Scientist: The target is a Flavobacteriaceae protein with a ribosome recycling factor domain, and the design is a 65-residue minibinder.

Target sequence: MNNGESILINIPPLTQERRIELVKLAKSEAENAKVSVRNSRKDANNEIRKSEFSEDIRANYELDIQEITDKYVKKIDSIFSSKEAEILKV

Starting binder: MKRKIKRLFLKYMAGGAFTRIVELNPDDDDPSAASLVAAAEEDPDSPEIQDRMIEFLDSMEDDDD

Modelled complex:
């Protein structure tokens, strides 16, 4: 049991309420990043659609673009999971 | 995976998504990442800059083991 005056409980570590708020902000940032990656997919597909490539080549490129999208979305989810774990760590 | 298509994708990531991904990574105090973000925003059509963005993103750790 401590006298309270000799221990600063409220300041150096984050409160649980503050930690939850930081996780929510990080989640929002991750979601925005994923939206931006998907928008880049749309733009890349639009450029492929305007190209002089054959239909077979365009179809292959669109599949490649989707694969790249999925890879970067997964990286964003991994980064957020690590950030969430760090924020919630006591 | 075809490098040309990765470059096309990164061309459209240069002004937004790449910056957001760099800013998500809390362990990345690397000034070369900040320089790359600025270079990509300045010249998103550069194949050299696109290749640098690809290498940066590919070097990031995956935890999907």

Where do they meet?

Colleague: On a helical face of the target spanning A26 to I48 and Y61 to K83. Nonpolar side chains such as V37, I65 and I68 lie there among polar and charged ones such as S36, E47 and K75. All structures and outcomes here are computed, not measured.

Scientist: What do M60I and D63N do in the binder's C-terminal tail?

Colleague: Computed binding goes up. M60 only grazes the target's K75 and I79, whereas I60 rests against both and makes a backbone hydrogen bond to K75. D63 has no lasting contact, but N63 gains a backbone hydrogen bond to the target's K74. The binder's D62 also settles against K75, though its L24 leaves the target's I76. A better-seated tail probably explains the gain, and this pair goes into the current lead.

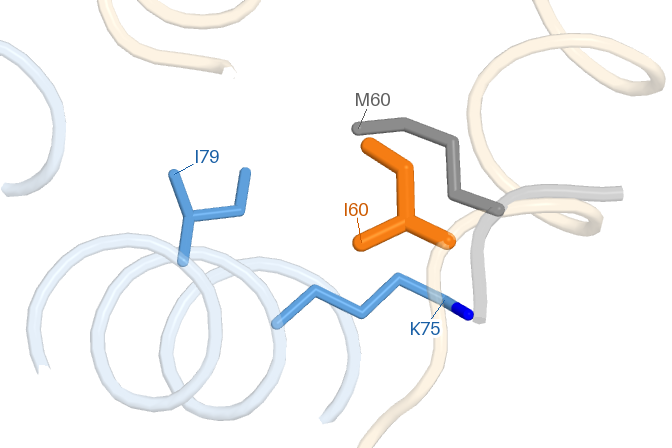
M60I beside the target's K75 and I79, with the old side chain gray, the new one orange and target residues blue. The close-ups each come from a single predicted structure, whose polar contacts are dashed; the text counts only contacts that most of the models share.

Scientist: How about I5F with Y12K, in the binder's first helix?

Colleague: That ranks far worse, with no reliable bound structure. In the current lead, I5 nestles against the target's Y61, I65 and I68. Y12 lies along S40, D43, A44 and E47, hydrogen bonding to E47 and making a backbone hydrogen bond with S40. Phenylalanine may crowd the first patch, and lysine lacks a flat ring to cover the second. Either could be responsible.

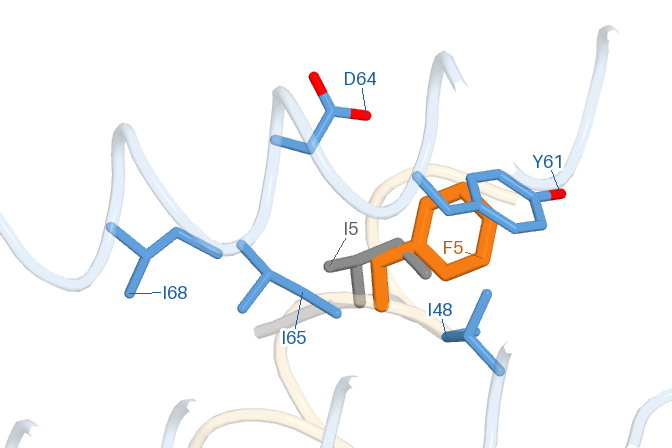
I5F overlaid on the earlier pose, with target residues I48, Y61, D64, I65 and I68.

Scientist: And Y12D with L24V, which is in the second helix?

Colleague: The predicted effect is strongly negative, and the binder's placement becomes uncertain. Aspartate removes the ring and would bring a negative charge near the target's D43 and E47, so repulsion is plausible. Valine also shortens a side chain that reaches the target's A30 and I79.

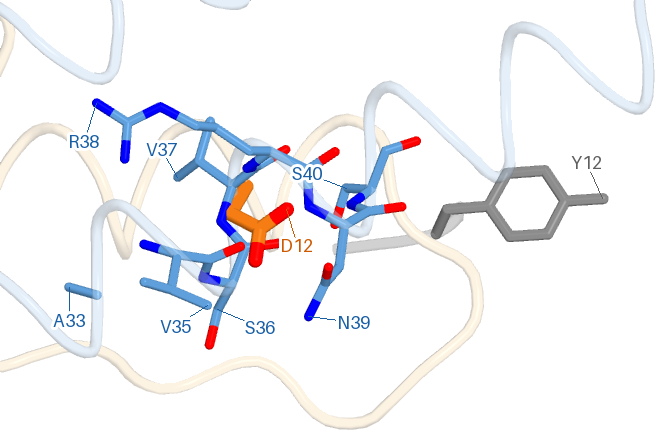
Y12D overlaid on the earlier pose, with target residues A33 and V35 through S40.

Scientist: What happens with L10F in the first helix and R20I in the second?

Colleague: Computed binding drops sharply, leaving no trustworthy arrangement to inspect. L10 leans on the target's Y72, while R20 lies over N32 and A33 and hydrogen bonds to S36. Isoleucine's side chain cannot make that bond, and phenylalanine may be too bulky beside Y72, but the two effects cannot be separated.

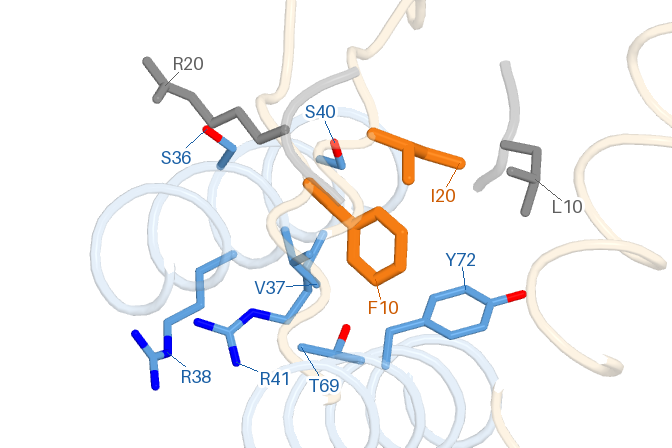
R20I and L10F overlaid on the earlier pose, with target residues including S36, R41 and Y72.

Scientist: Suppose the first helix takes L10M and K11V.

Colleague: This candidate ranks much worse and has no dependable docking. Methionine could in principle keep L10's nonpolar contact with the target's Y72, but valine cannot keep K11's salt bridge to the target's E47. I suspect the lost charge pair, though the candidate doesn't isolate it.

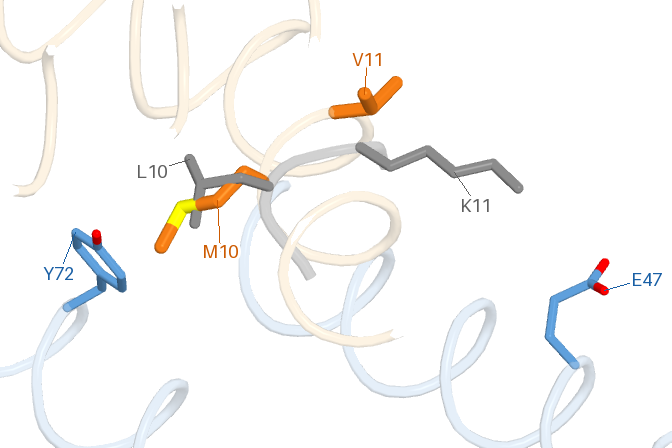
L10M and K11V with the target's E47 and Y72.

Scientist: What about F9Y and Y12H, on that same helix?

Colleague: The predicted effect is heavily negative, with no convincing complex. F9 sits at the center of the site, among the target's V37, S40, R41, I68, T69 and Y72. An added hydroxyl may find neither room nor a partner there. Histidine is shorter than Y12 and may not reach the target's E47. Keeping both positions aromatic is not enough.

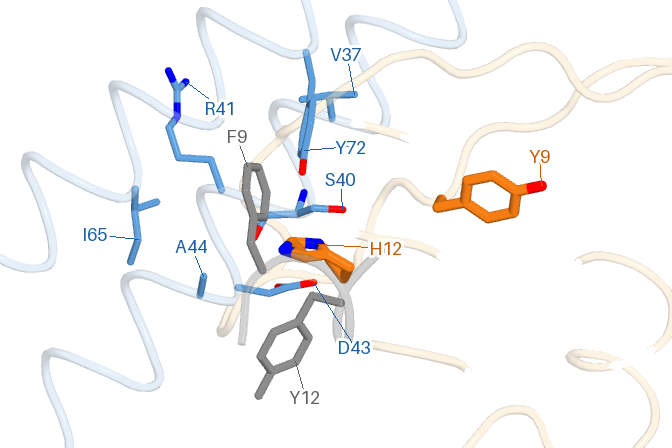
F9Y and Y12H overlaid on the earlier pose, with target residues including V37, S40, D43 and Y72.

Scientist: How does R20A fare alongside N63D in the tail?

Colleague: Computed binding goes down a long way. A20 keeps only the contact with the target's A33, giving up N32 and the S36 hydrogen bond, and D63 loses the backbone bond to K74. The binder's Y12 also loses its hold on A44 and its backbone bond with S40, L10 leaves Y72, and E23 approaches the target's like-charged E29. The interface seems to loosen well beyond the replacements, despite L24 picking up the target's A26.

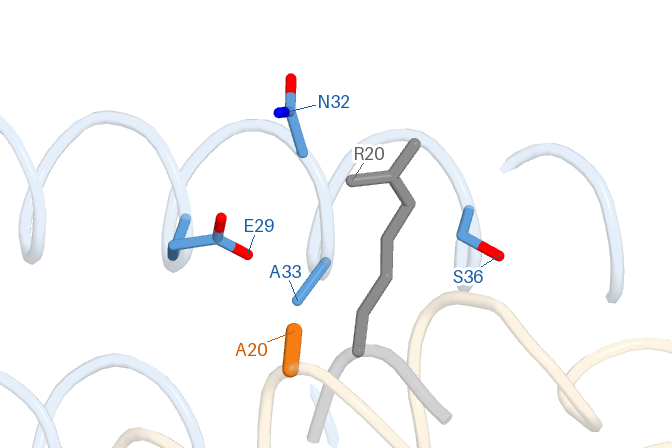
R20A with the target's E29, N32, A33 and S36.

Scientist: And R20Q alone?

Colleague: It ranks about the same, so the current lead keeps arginine. Q20 loses the target's N32 but still touches A33 and hydrogen bonds to S36. That suggests a long polar side chain serves here even without a positive charge.

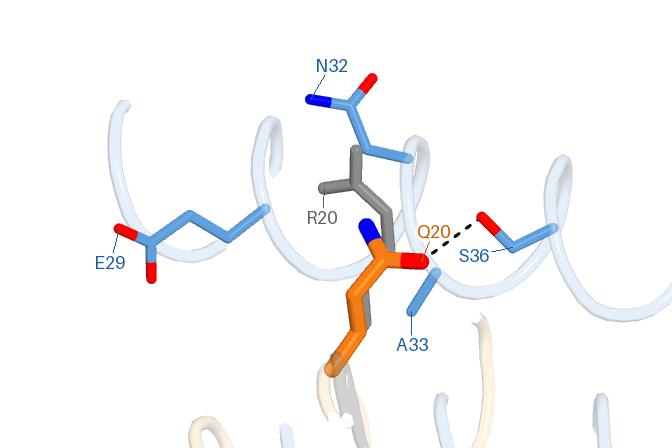
R20Q with the target's E29, N32, A33 and S36.

Scientist: What does A17L do in the second helix?

Colleague: Its predicted effect is severely negative, and no credible bound position emerges. A17's methyl group fits against the target's S36 and V37. As this is the only replacement, the likely reading is that the helices approach too closely there to admit leucine.

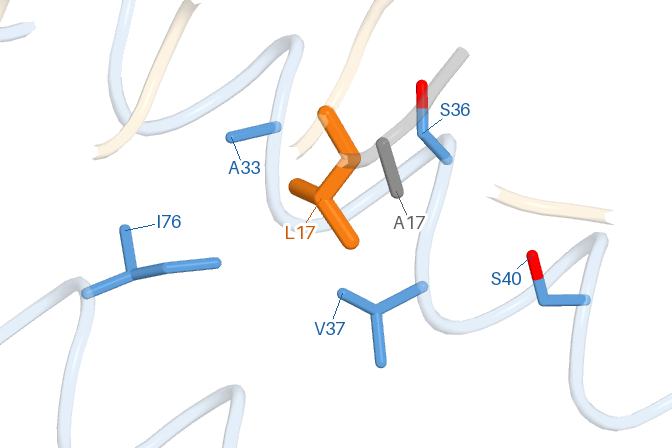
A17L with the target's A33, S36, V37, S40 and I76.

Scientist: Back in the tail, what about N63F?

Colleague: Computed binding is essentially unchanged, and N63 stays. Phenylalanine gives up the backbone bond to the target's K74 and merely brushes K74 and S78. That bond looks dispensable, and the ring seems to find no pocket.

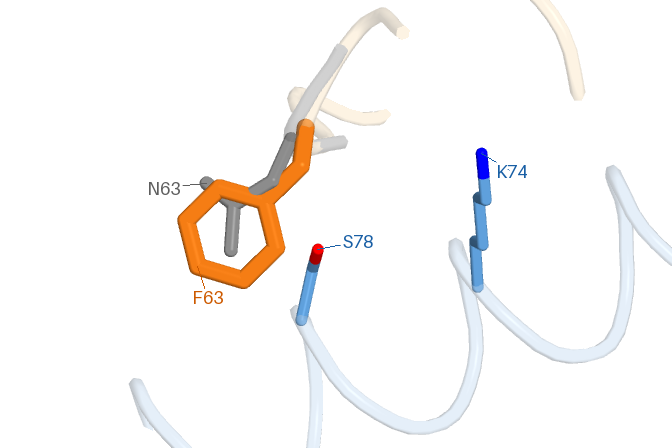
N63F with the target's K74 and S78.

Scientist: And M1S, at the binder's N-terminus?

Colleague: It ranks better and joins the current lead. Neither methionine nor serine holds a persistent contact with the target in this comparison, so the contacts don't explain the gain.

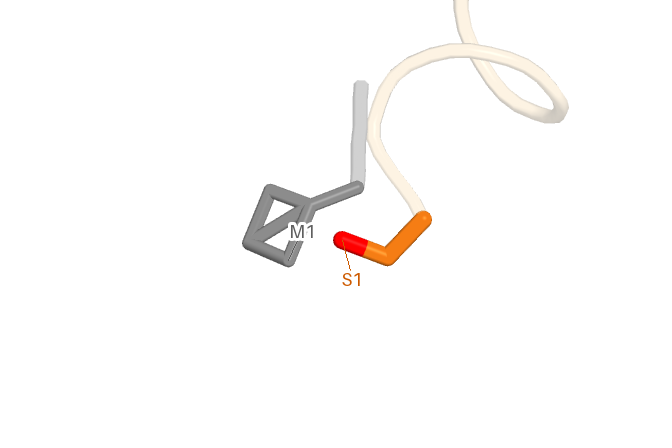
M1S, with no target residue near enough to be drawn.

Scientist: What if I60M and N63D restore the original tail?

Colleague: The predicted effect is negative. M60 keeps the target's I79 but loses both the packing and the backbone bond at K75. N63, which in the current lead touches the target's S78 and makes a backbone bond with it, gives way to an aspartate with no stable partner. This supports keeping the pair. Since position 63 tolerates phenylalanine, I60 may matter more, although aspartate could carry its own penalty.

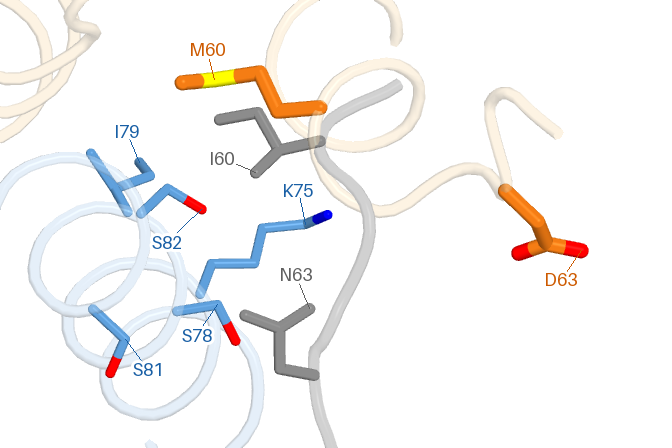
I60M and N63D with the target's K75, S78, I79, S81 and S82.

Scientist: How about A17S with D65P, at the tip of the tail?

Colleague: Computed binding falls steeply. S17 keeps the contacts with the target's S36 and V37 and even adds hydrogen bonds to S40 and the S36 backbone. Binder position 65 stays clear of the target either way, so the contacts don't account for the loss. A hydroxyl may be costly to bury in that tight spot, or proline may alter the tail. Extra hydrogen bonds do not guarantee a better rank.

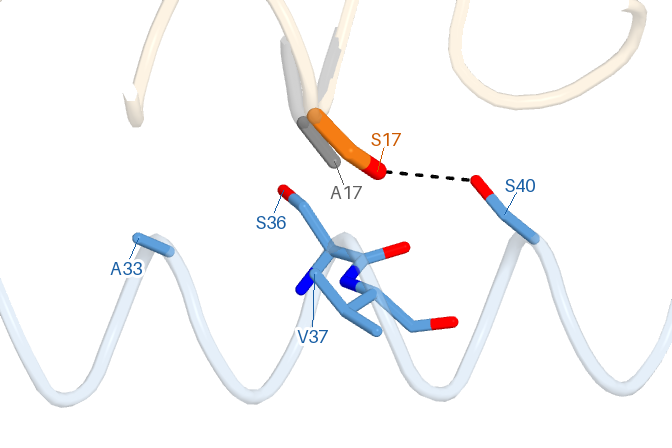
A17S with the target's A33, S36, V37 and S40.

Scientist: What do K6A and L10V do in the first helix?

Colleague: The predicted effect is positive, and both enter the current lead. K6 and L10 lie against the target's I68 and Y72 respectively, while their smaller successors hardly reach them. Meanwhile the binder's I5 gains contact with the target's D64, and its D58 gains a backbone bond to K75. Trimming these flanking side chains may let the binder settle better, though neither can be credited alone.

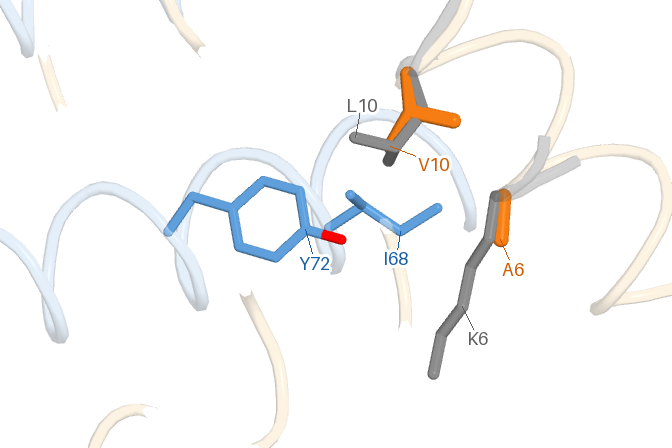
K6A and L10V with the target's I68 and Y72.

Scientist: And K2E with I5V, near the start of that helix?

Colleague: The candidate ranks worse. K2 touches the target's D64 and forms a salt bridge with E67, and E2 does neither, as expected for an acid facing acids. V5 keeps I5's partners, the target's Y61, D64 and I65, and adds I68. The binder's D58 also loses its backbone bond to K75. Charge reversal is the likelier cause, but that is an inference.

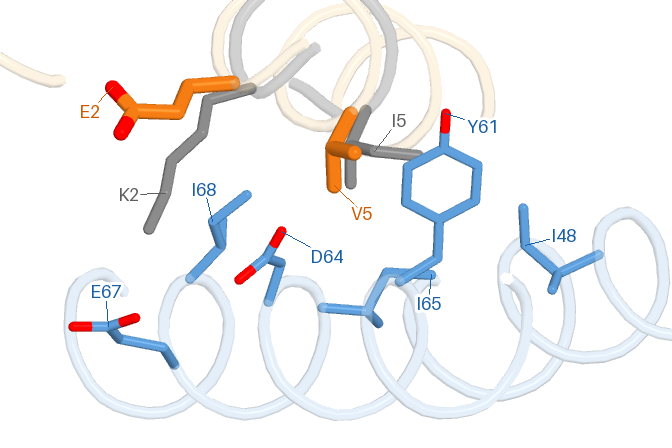
I5V and K2E with the target's I48, Y61, D64, I65, E67 and I68.

Scientist: What comes of R20N with D58V, in the binder's fourth helix?

Colleague: Computed binding goes down substantially. N20 retains only the target's A33, apparently too short to bond with S36 as arginine and glutamine do. V58 loses D58's salt bridge to the target's K71 and its backbone bond to K75, and the binder's D62 slips off K75 too. Both losses could contribute.

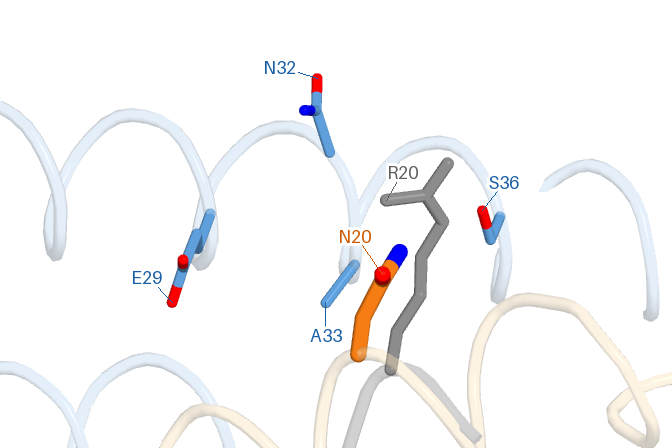
R20N with the target's E29, N32, A33 and S36.

Scientist: What about F9E and Y12M in the first helix?

Colleague: They rank far worse, and the complex cannot be placed with confidence. Glutamate would put a charge where F9 is enclosed by the target's V37, I65, I68 and Y72, which is probably expensive. Methionine offers neither Y12's ring nor its hydroxyl for bonding to the target's E47.

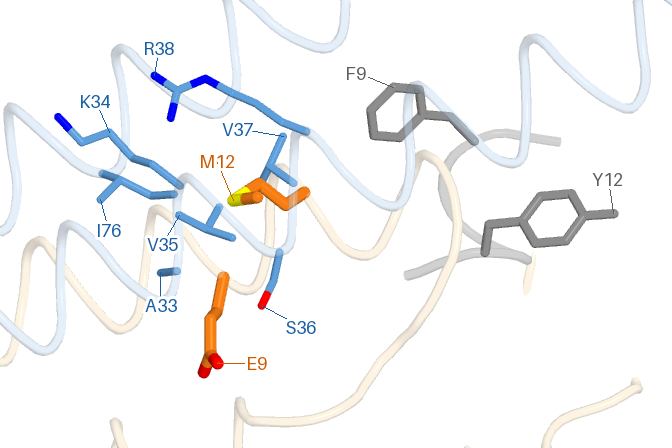
Y12M and F9E overlaid on the earlier pose, with target residues A33 through R38 and I76.

Scientist: Which design comes out best overall?

Colleague: The one carrying M1S, K6A, L10V, M60I and D63N. It ranks far better than the start, and its predicted interface is confident.

Final binder: SKRKIARLFVKYMAGGAFTRIVELNPDDDDPSAASLVAAAEEDPDSPEIQDRMIEFLDSIEDNDD

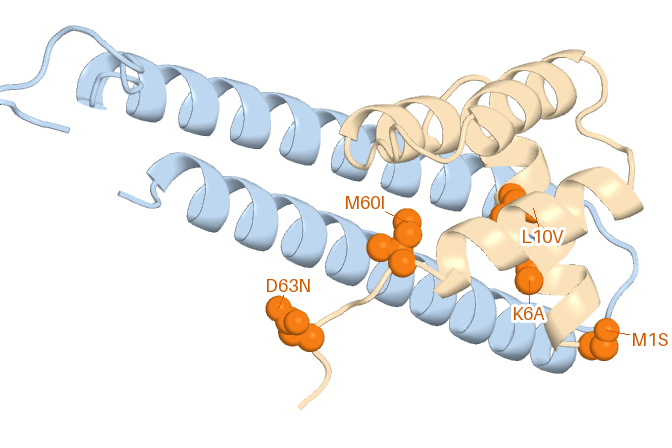
The final complex, with the target pale blue, the binder pale orange and side chains that differ from the start as orange spheres.

Scientist: So what does this target want from a binder?

Colleague: The predictions favor a first helix with phenylalanine at 9 in the central pocket and tyrosine at 12 reaching the target's E47. Every candidate altering either ranks far worse, though always with a second replacement. Nonpolar I5, L8 and M13 extend that face, K2 and K11 pair with the target's E67 and E47, and smaller residues at 6 and 10 do well together.

On the second helix, they favor alanine at 17 and a long polar residue, arginine or glutamine, at 20 to reach the target's S36. Further along, D58 pairs with the target's K71, and I60, accompanied by N63, seats the tail against K75 and I79.

They argue against bulk at 17, added polarity at 9, short side chains at 20, acids facing the target's acidic patches and the loss of those salt bridges. Of these, only the warning at 17 rests on a single replacement.